Interviewer: The target is a low molecular weight phosphatase family protein from an unclassified Xanthobacter: MIARPSILFVCRDNAGLSLMAEAVAMHVSARVRAFSAAVGTPAPVDGAALEALHHAHIPADGLSSKPVELFALSGAPRVDLVVTLVDEAHRAARRLPWMHLMRLRTWHFEDVARQADPQARRVGYRRLLPDLRAAVSALLVREDGFASAA

The starting design is a 63-residue minibinder: MSEETVREFEEASASIEEFLEKKPSKEEFAEFIRKLAEKYPAISSARIFNVLAKDAAYRYFDN

Modelled complex:
Amino acid sequence: MIARPSILFVCRDNAGLSLMAEAVAMHVSARVRAFSAAVGTPAPVDGAALEALHHAHIPADGLSSKPVELFALSGAPRVDLVVTLVDEAHRAARRLPWMHLMRLRTWHFEDVARQADPQARRVGYRRLLPDLRAAVSALLVREDGFASAA
Amino acid sequence: MSEETVREFEEASASIEEFLEKKPSKEEFAEFIRKLAEKYPAISSARIFNVLAKDAAYRYFDN
């Protein structure tokens, strides 16, 4: 039997976008295993991102910020696809030697975490969430060989 | 990541795999995970432990 696909969503600090992508993927599909990580220094989970998920009725239990290097360790979850969500994350991920073994997909969302103003981040994540959900849903369909690997 | 965090992550992962070989019930697994988290404070306080627990649950309880 083909195992459920495992997707790692990556942004700069794992405080917002990649956590949201993980939560959205788990919400829209029972067949995917989703994780998230930071290519830079992990930052505390941004309440603005959690608020956006809550407003959309997407569960956020168990989300945490963590470094991408975790997934290179012995015993780490298997990852079939890495999705970088912002340009900076893509550039940083390509410099990791073990990343060359991974199938990599690049997305180009605004890095809302760069907004110093907490209200700007609240607005940004809420505005971005529908686009993120559409991208995640399309990913799960368009990667038919990945999702339908039979 | 610190050497302590790496060591705890790899040890916890190995412990989980050994436990799963015993084919535990869902309830036995939950209790094991709770106890294991107490044993590994570095990965638990960093909330990294959830990655291992989530992965194991996917693998063991995935139909």

Where do they meet?

Designer: The binder's first helix lies against target L70, L73 and the loop from S74 to A76. Its third helix crosses target P77 and F35, near the charged E22 and R33, and its tail reaches target R4. All structures and binding changes here come from a prediction model's assessment of each variant's interface, with nothing measured.

Interviewer: Each step makes swaps in the parent, the best binder so far. What happens with Y58->E and D62->Y?

Designer: Y58 lies against target R4, R33 and F35, and D62 forms a salt bridge with that R4. The pair is predicted to be harmless, and the parent stays. E58 gains a salt bridge to target R33, while Y62 only grazes target R4, so one charge pair may make up for the other.

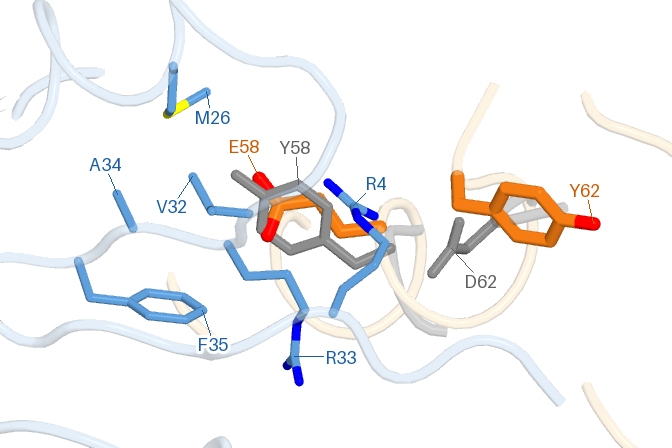
Y58->E and D62->Y near target R4, R33 and F35, with old side chains gray, new ones orange and target residues blue. Here and below, any dashes link polar atoms that lie close in one sampled model; the text goes by what most predictions agree on, which may be fewer bonds.

Interviewer: What about F9->W, L52->A, K54->R and D55->P?

Designer: F9 rests on target L70, L73, G75 and A76, and L52 skims that G75. K54 pairs with target E22, touches M26 and F35, and hydrogen bonds to the A34 backbone. D55 meets target P77. The modelled interface deteriorates sharply, leaving no reliable pose. Proline could disrupt the third helix, though any of the swaps may contribute.

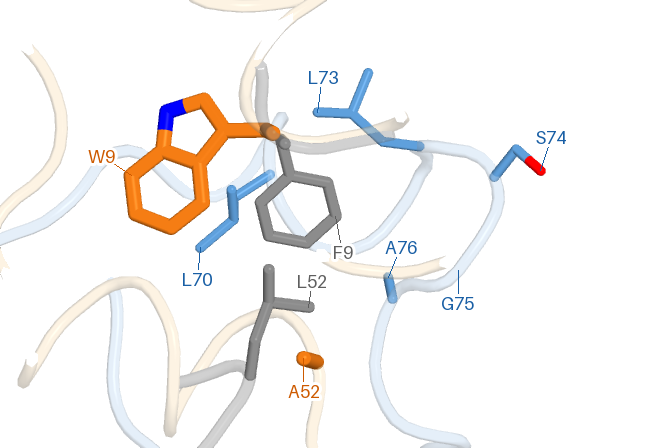
F9->W and L52->A, overlaid on the parent's pose, near target L70, L73 and G75.

Interviewer: And M1->T, V51->E, Y58->Q and R59->Y?

Designer: M1 touches target P67, L70 and L73, and V51 sits among target F35, K66, L70, F71 and P77. Y58 covers target R4, R33 and F35, while R59 brushes that R33. The set is predicted to be harmless and is not kept. The binder shifts, and T1, Q58 and Y59 hold no lasting contacts. New salt bridges, from E51 to target R33 and R47 to target E22, perhaps offset the lost packing.

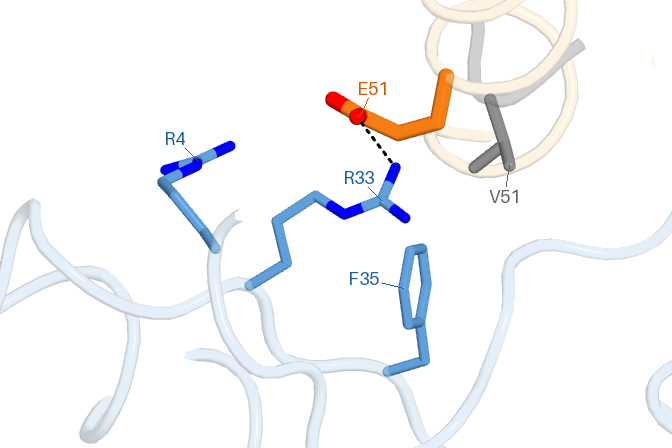
V51->E near target R4, R33 and F35, with the parent overlaid on the new pose.

Interviewer: How do N50->L, K54->V, D55->I and R59->T fare?

Designer: N50 and R59 only skim target G62 and R33, respectively. K54 holds target E22 and its neighbours, and D55 touches target P77. These swaps are predicted to be very harmful, and no dependable pose emerges. Valine can supply neither lysine's charge nor its reach, which is one plausible cause.

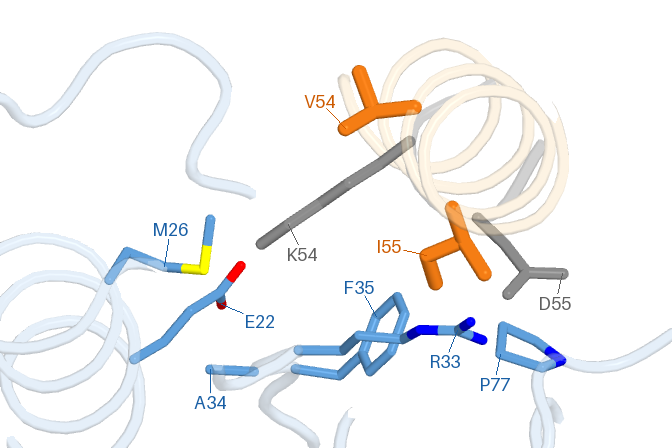
K54->V and D55->I, overlaid on the parent's pose, near target E22, F35 and P77.

Interviewer: What do A46->G and R47->V do?

Designer: In the third helix, A46 grazes target S65, and the backbone of R47 hydrogen bonds to target S64. The modelled interface improves greatly, making this the new parent. V47 packs against target L70, replacing contacts from I48 and V51, and N50 now hydrogen bonds to target S64 and the G62 backbone. A compact hydrophobic side chain probably suits that leucine better than arginine does, but glycine may also help the helix settle.

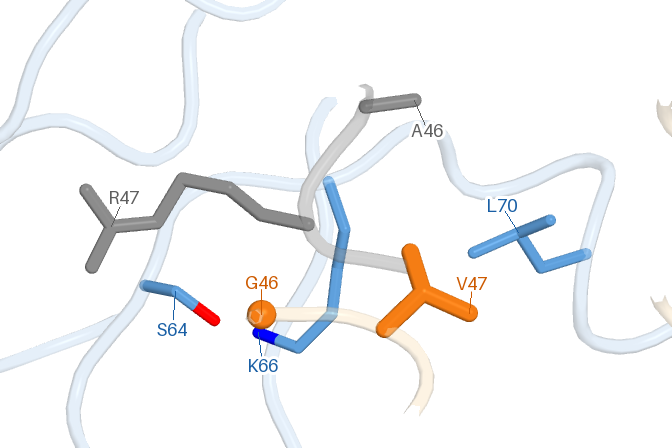
R47->V and A46->G near target S64, K66 and L70, with the earlier binder overlaid on the new pose.

Interviewer: Then F9->Y, S13->Q, V47->I and D62->E?

Designer: F9 now lies on target L70, L73 and A76, and V47 shares that L70. S13 hydrogen bonds to the backbone of target G75, and D62 pairs with target R4. The step is predicted to be strongly harmful. Most contacts survive, with Y9 adding a hydrogen bond to the target L70 backbone and Q13 losing serine's. That hardly explains so large a drop, though every side chain grows, so crowding is possible.

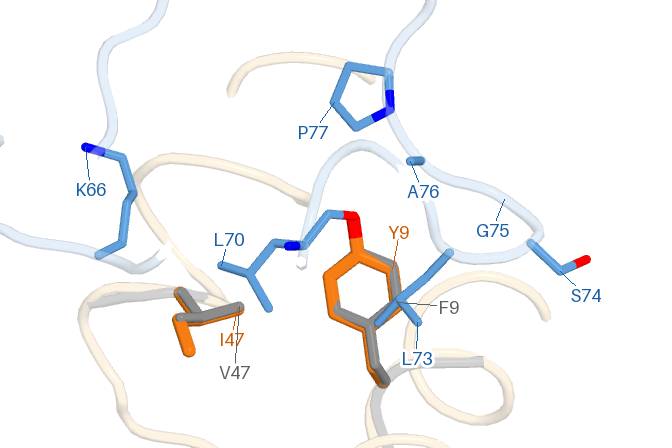
F9->Y and V47->I near target L70, L73 and A76.

Interviewer: What comes of M1->H, V6->Y and F9->I?

Designer: All three old residues touch target L73, with M1 and F9 also meeting target L70. The modelled interface deteriorates severely, and the binder has no trustworthy placement. Reshaping this whole hydrophobic cluster probably spoils its fit to the two leucines.

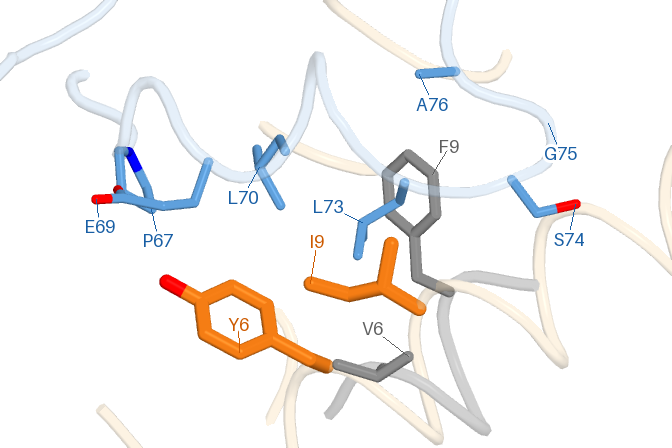
F9->I and V6->Y near target L70, L73 and A76.

Interviewer: How about F9->A, E10->F and D55->S?

Designer: F9 covers the target's leucines, E10 touches target S74, and D55 now meets target F35 and P77. The combination is predicted to be very harmful, with no credible pose. Alanine gives up most of the packing surface at 9, and a ring one position along presumably points the wrong way to replace it.

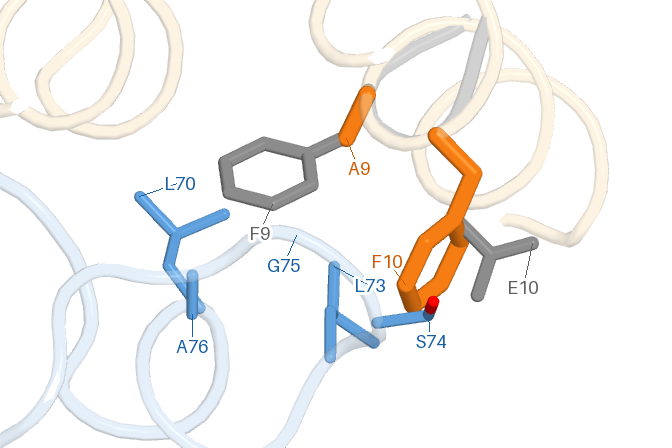
E10->F and F9->A, overlaid on the parent's pose, near target L70, L73 and S74.

Interviewer: And V6->E, F9->E, Y58->L and N63->H?

Designer: V6 and F9 share target L73, Y58 lies on target R33 and F35, and N63 has no regular partner. There is a steep deterioration in the modelled interface, and the pose is uncertain. Burying two carboxylates against leucine would cost them their water without offering a counter-charge.

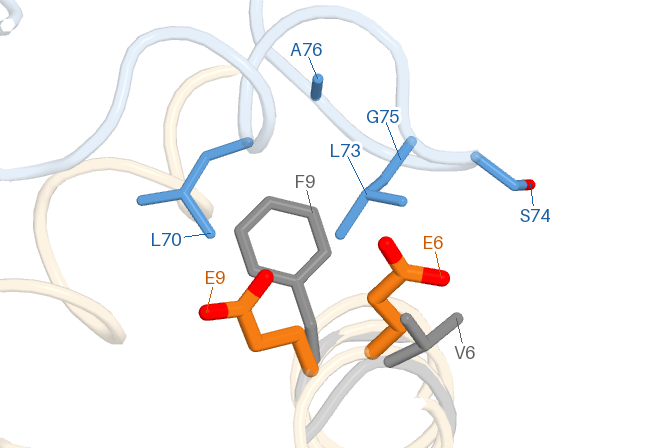
F9->E and V6->E, overlaid on the parent's pose, near target L70 and L73.

Interviewer: What follows from F9->M, E10->D and K54->R?

Designer: The old residues meet the target's leucines, S74 and E22, respectively. Together the swaps are predicted to be highly harmful, and no convincing pose remains. Each preserves charge or hydrophobicity, so shape and length seem to matter at one or more of these positions.

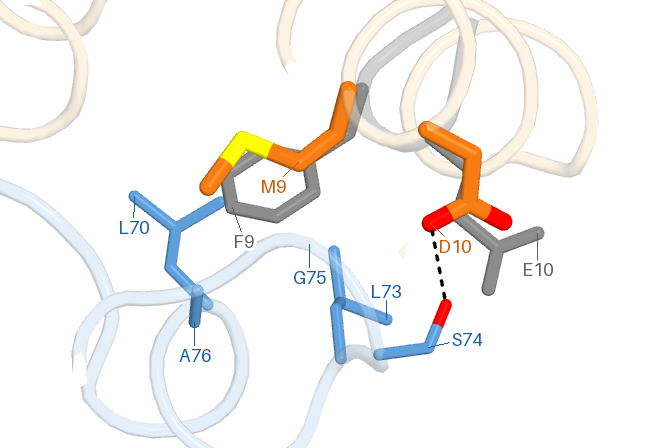
F9->M and E10->D near target L70, L73 and S74.

Interviewer: What about S15->E, R34->K and N63->P?

Designer: S15 in the first helix, R34 in the second and N63 at the tail all lack steady target contacts. The modelled interface improves, and all three carry forward. E15 and K34 stay clear of the target, while the backbone of P63 hydrogen bonds to target R4. Proline may steady the tail, though its share of the gain is unknown.

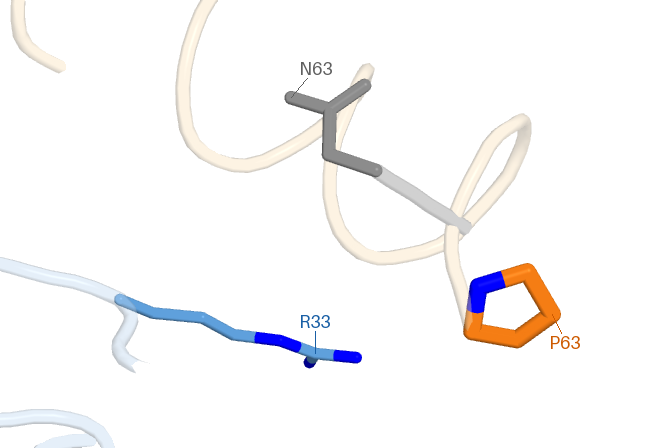
N63->P with target R33, and the earlier binder overlaid on the new pose.

Interviewer: And E15->S, K34->R, G46->A and P63->N?

Designer: E15 and K34 have no target partners, G46 skims target S64, and P63 bonds to target R4. Restoring these starting residues is predicted to be harmful. A46 still skims target S64, but N63 loses the hydrogen bond. Since this also undoes the previous step, it cannot tell us what glycine contributes alone.

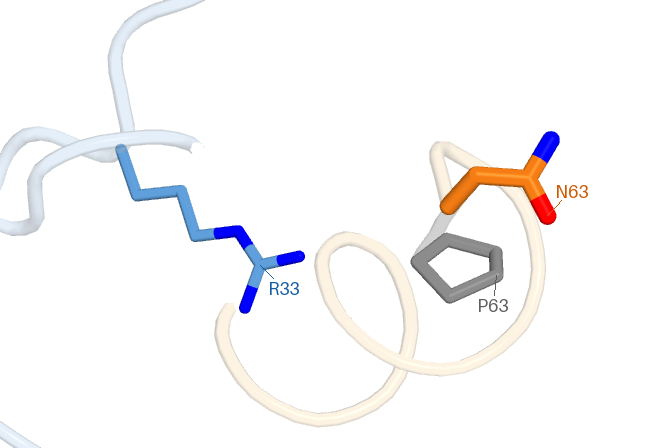
P63->N shown with target R33.

Interviewer: How do E10->F, Y58->D, D62->E and P63->D turn out?

Designer: E10 touches target S74, Y58 covers target R33 and F35, and D62 and P63 hold target R4. The modelled interface deteriorates badly. F10 reaches target L73, and D55, D58 and E62 all form salt bridges with the target's arginines. However, position 58 leaves target F35, V6 leaves target L73, and N50 loses its bond to target S64. Exposed charge pairs may be poor compensation for those losses.

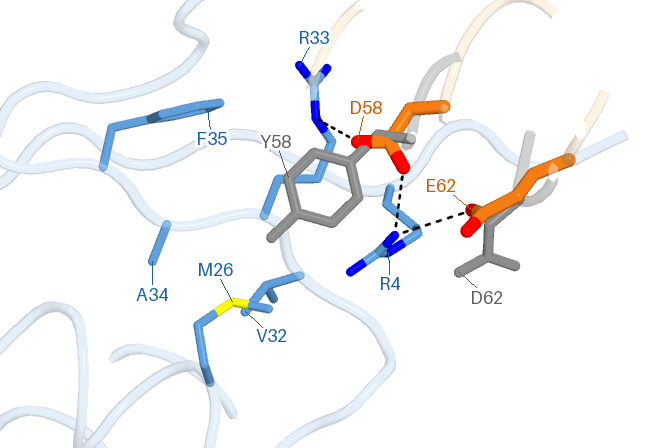
Y58->D and D62->E near target R4, R33 and F35.

Interviewer: What happens with F9->V, E10->D and D62->N?

Designer: F9 and E10 sit along the target stretch from L70 to A76, and D62 pairs with target R4. These are predicted to be very harmful, leaving the placement unresolved. Valine probably cannot span the surface the ring covers, and asparagine cannot form a salt bridge.

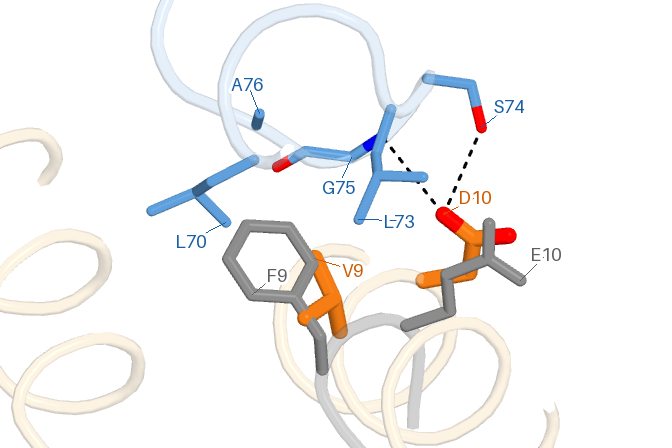
F9->V and E10->D near target L70, L73 and S74.

Interviewer: Then F9->E, V47->H, D55->E and Y58->M?

Designer: F9 and V47 share target L70, while D55 and Y58 share target F35. The modelled interface deteriorates greatly, with no reliable pose to inspect. Two polar replacements beside the same leucine are a likely liability.

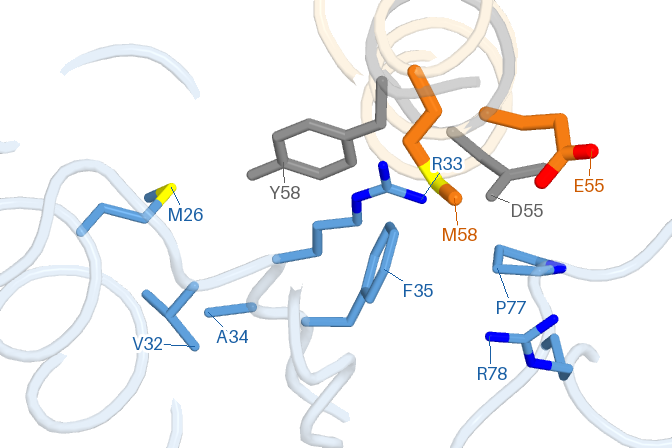
Y58->M and D55->E, overlaid on the parent's pose, near target R33, F35 and P77.

Interviewer: What do G46->N and P63->W do?

Designer: G46 lightly touches target S64, and P63 bonds to target R4 through its backbone. The pair is predicted to be strongly harmful. N46 packs against target S64 and W63 keeps the backbone bond, so the contacts offer no clear explanation. Added bulk or lost tail rigidity could be involved.

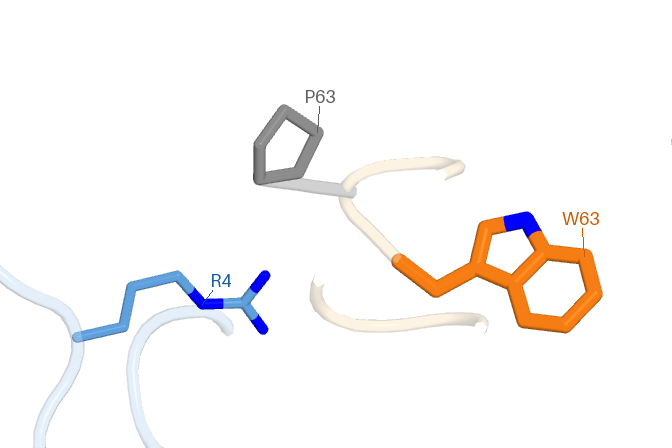
P63->W beside target R4, with the parent overlaid on the new pose.

Interviewer: And F9->L, V47->Y, D55->A and Y58->F?

Designer: F9 and V47 meet at target L70, D55 touches target F35 and P77, and Y58 lies over target R33 and F35. A large deterioration in the modelled interface leaves no dependable pose. Hydrophobic character alone seems insufficient, and tyrosine may be too big at 47.

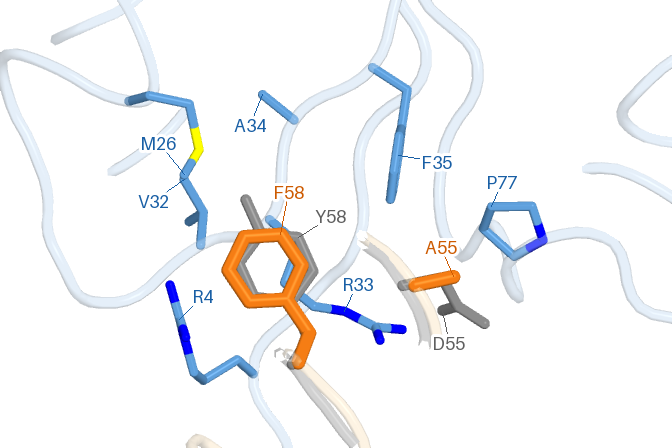
Y58->F and D55->A near target R33, F35 and P77.

Interviewer: How about V51->L, D55->E and R59->K?

Designer: V51 nestles among target K66, F71 and P77, D55 touches target F35 and P77, and R59 grazes target R33. The step is predicted to be very harmful. L51 reaches target L70 and E55 pairs with target R33, but they leave target K66 and F35, and N50 loses its bond to target S64. The longer side chains may nudge the helix out of position.

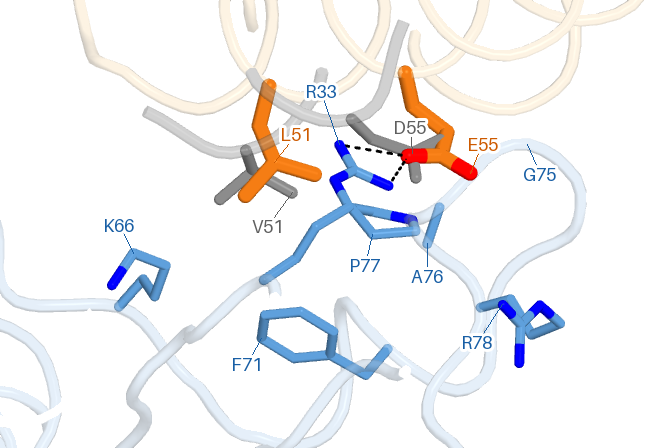
V51->L and D55->E near target R33, F71 and P77.

Interviewer: What comes of S13->A, A14->V, S44->G and A57->T?

Designer: S13 touches target G75 and hydrogen bonds to its backbone, while the others have no steady target contact. The set is predicted to be helpful and becomes the parent. A13 still packs on target G75, so the hydrogen bond appears dispensable. The other three remain off the interface, and the contacts do not account for the gain.

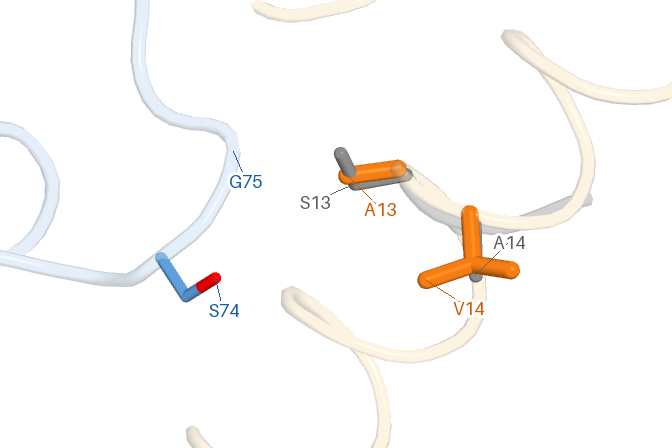
S13->A and A14->V near target S74 and G75.

Interviewer: Which design comes out best overall?

Designer: That one, with a confidently modelled interface greatly improved over the start. It carries S13->A, A14->V, S15->E, R34->K, S44->G, A46->G, R47->V, A57->T and N63->P.

Its sequence is: MSEETVREFEEAAVEIEEFLEKKPSKEEFAEFIKKLAEKYPAIGSGVIFNVLAKDATYRYFDP

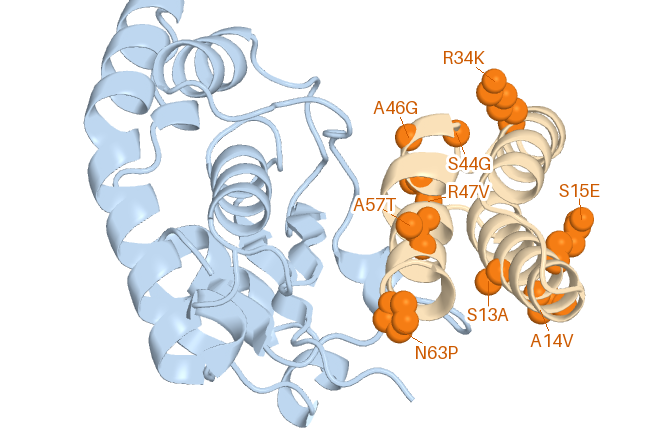
The final complex, with the target pale blue, the binder pale orange and side chains that differ from the start as orange spheres.

Interviewer: So what does this target want from a binder?

Designer: Every step combines swaps, so single-position lessons are inferences. The predictions favor a close hydrophobic fit over target L70 and L73, supplied by the binder's M1, V6, F9 and V47. They also favor small residues at 13 and 46, beside target G75 and S64.

Along the binder's third helix, they favor N50 bonding to target S64, a compact V51 against target F71 and P77, K54 paired with target E22, and a short D55 over target F35 and P77. Y58 covers target R33 and F35, though it is replaceable in the starting design. At the tail, the binder's D62 backbone finally bonds to target R4, and P63 rests on target I2.

They argue against replacing F9, K54 or D55, since every step that does so is predicted to be very harmful. They also discourage extra bulk at 46, 47 and 51, polar groups against the target's leucines, and counting on new salt bridges to improve on good packing.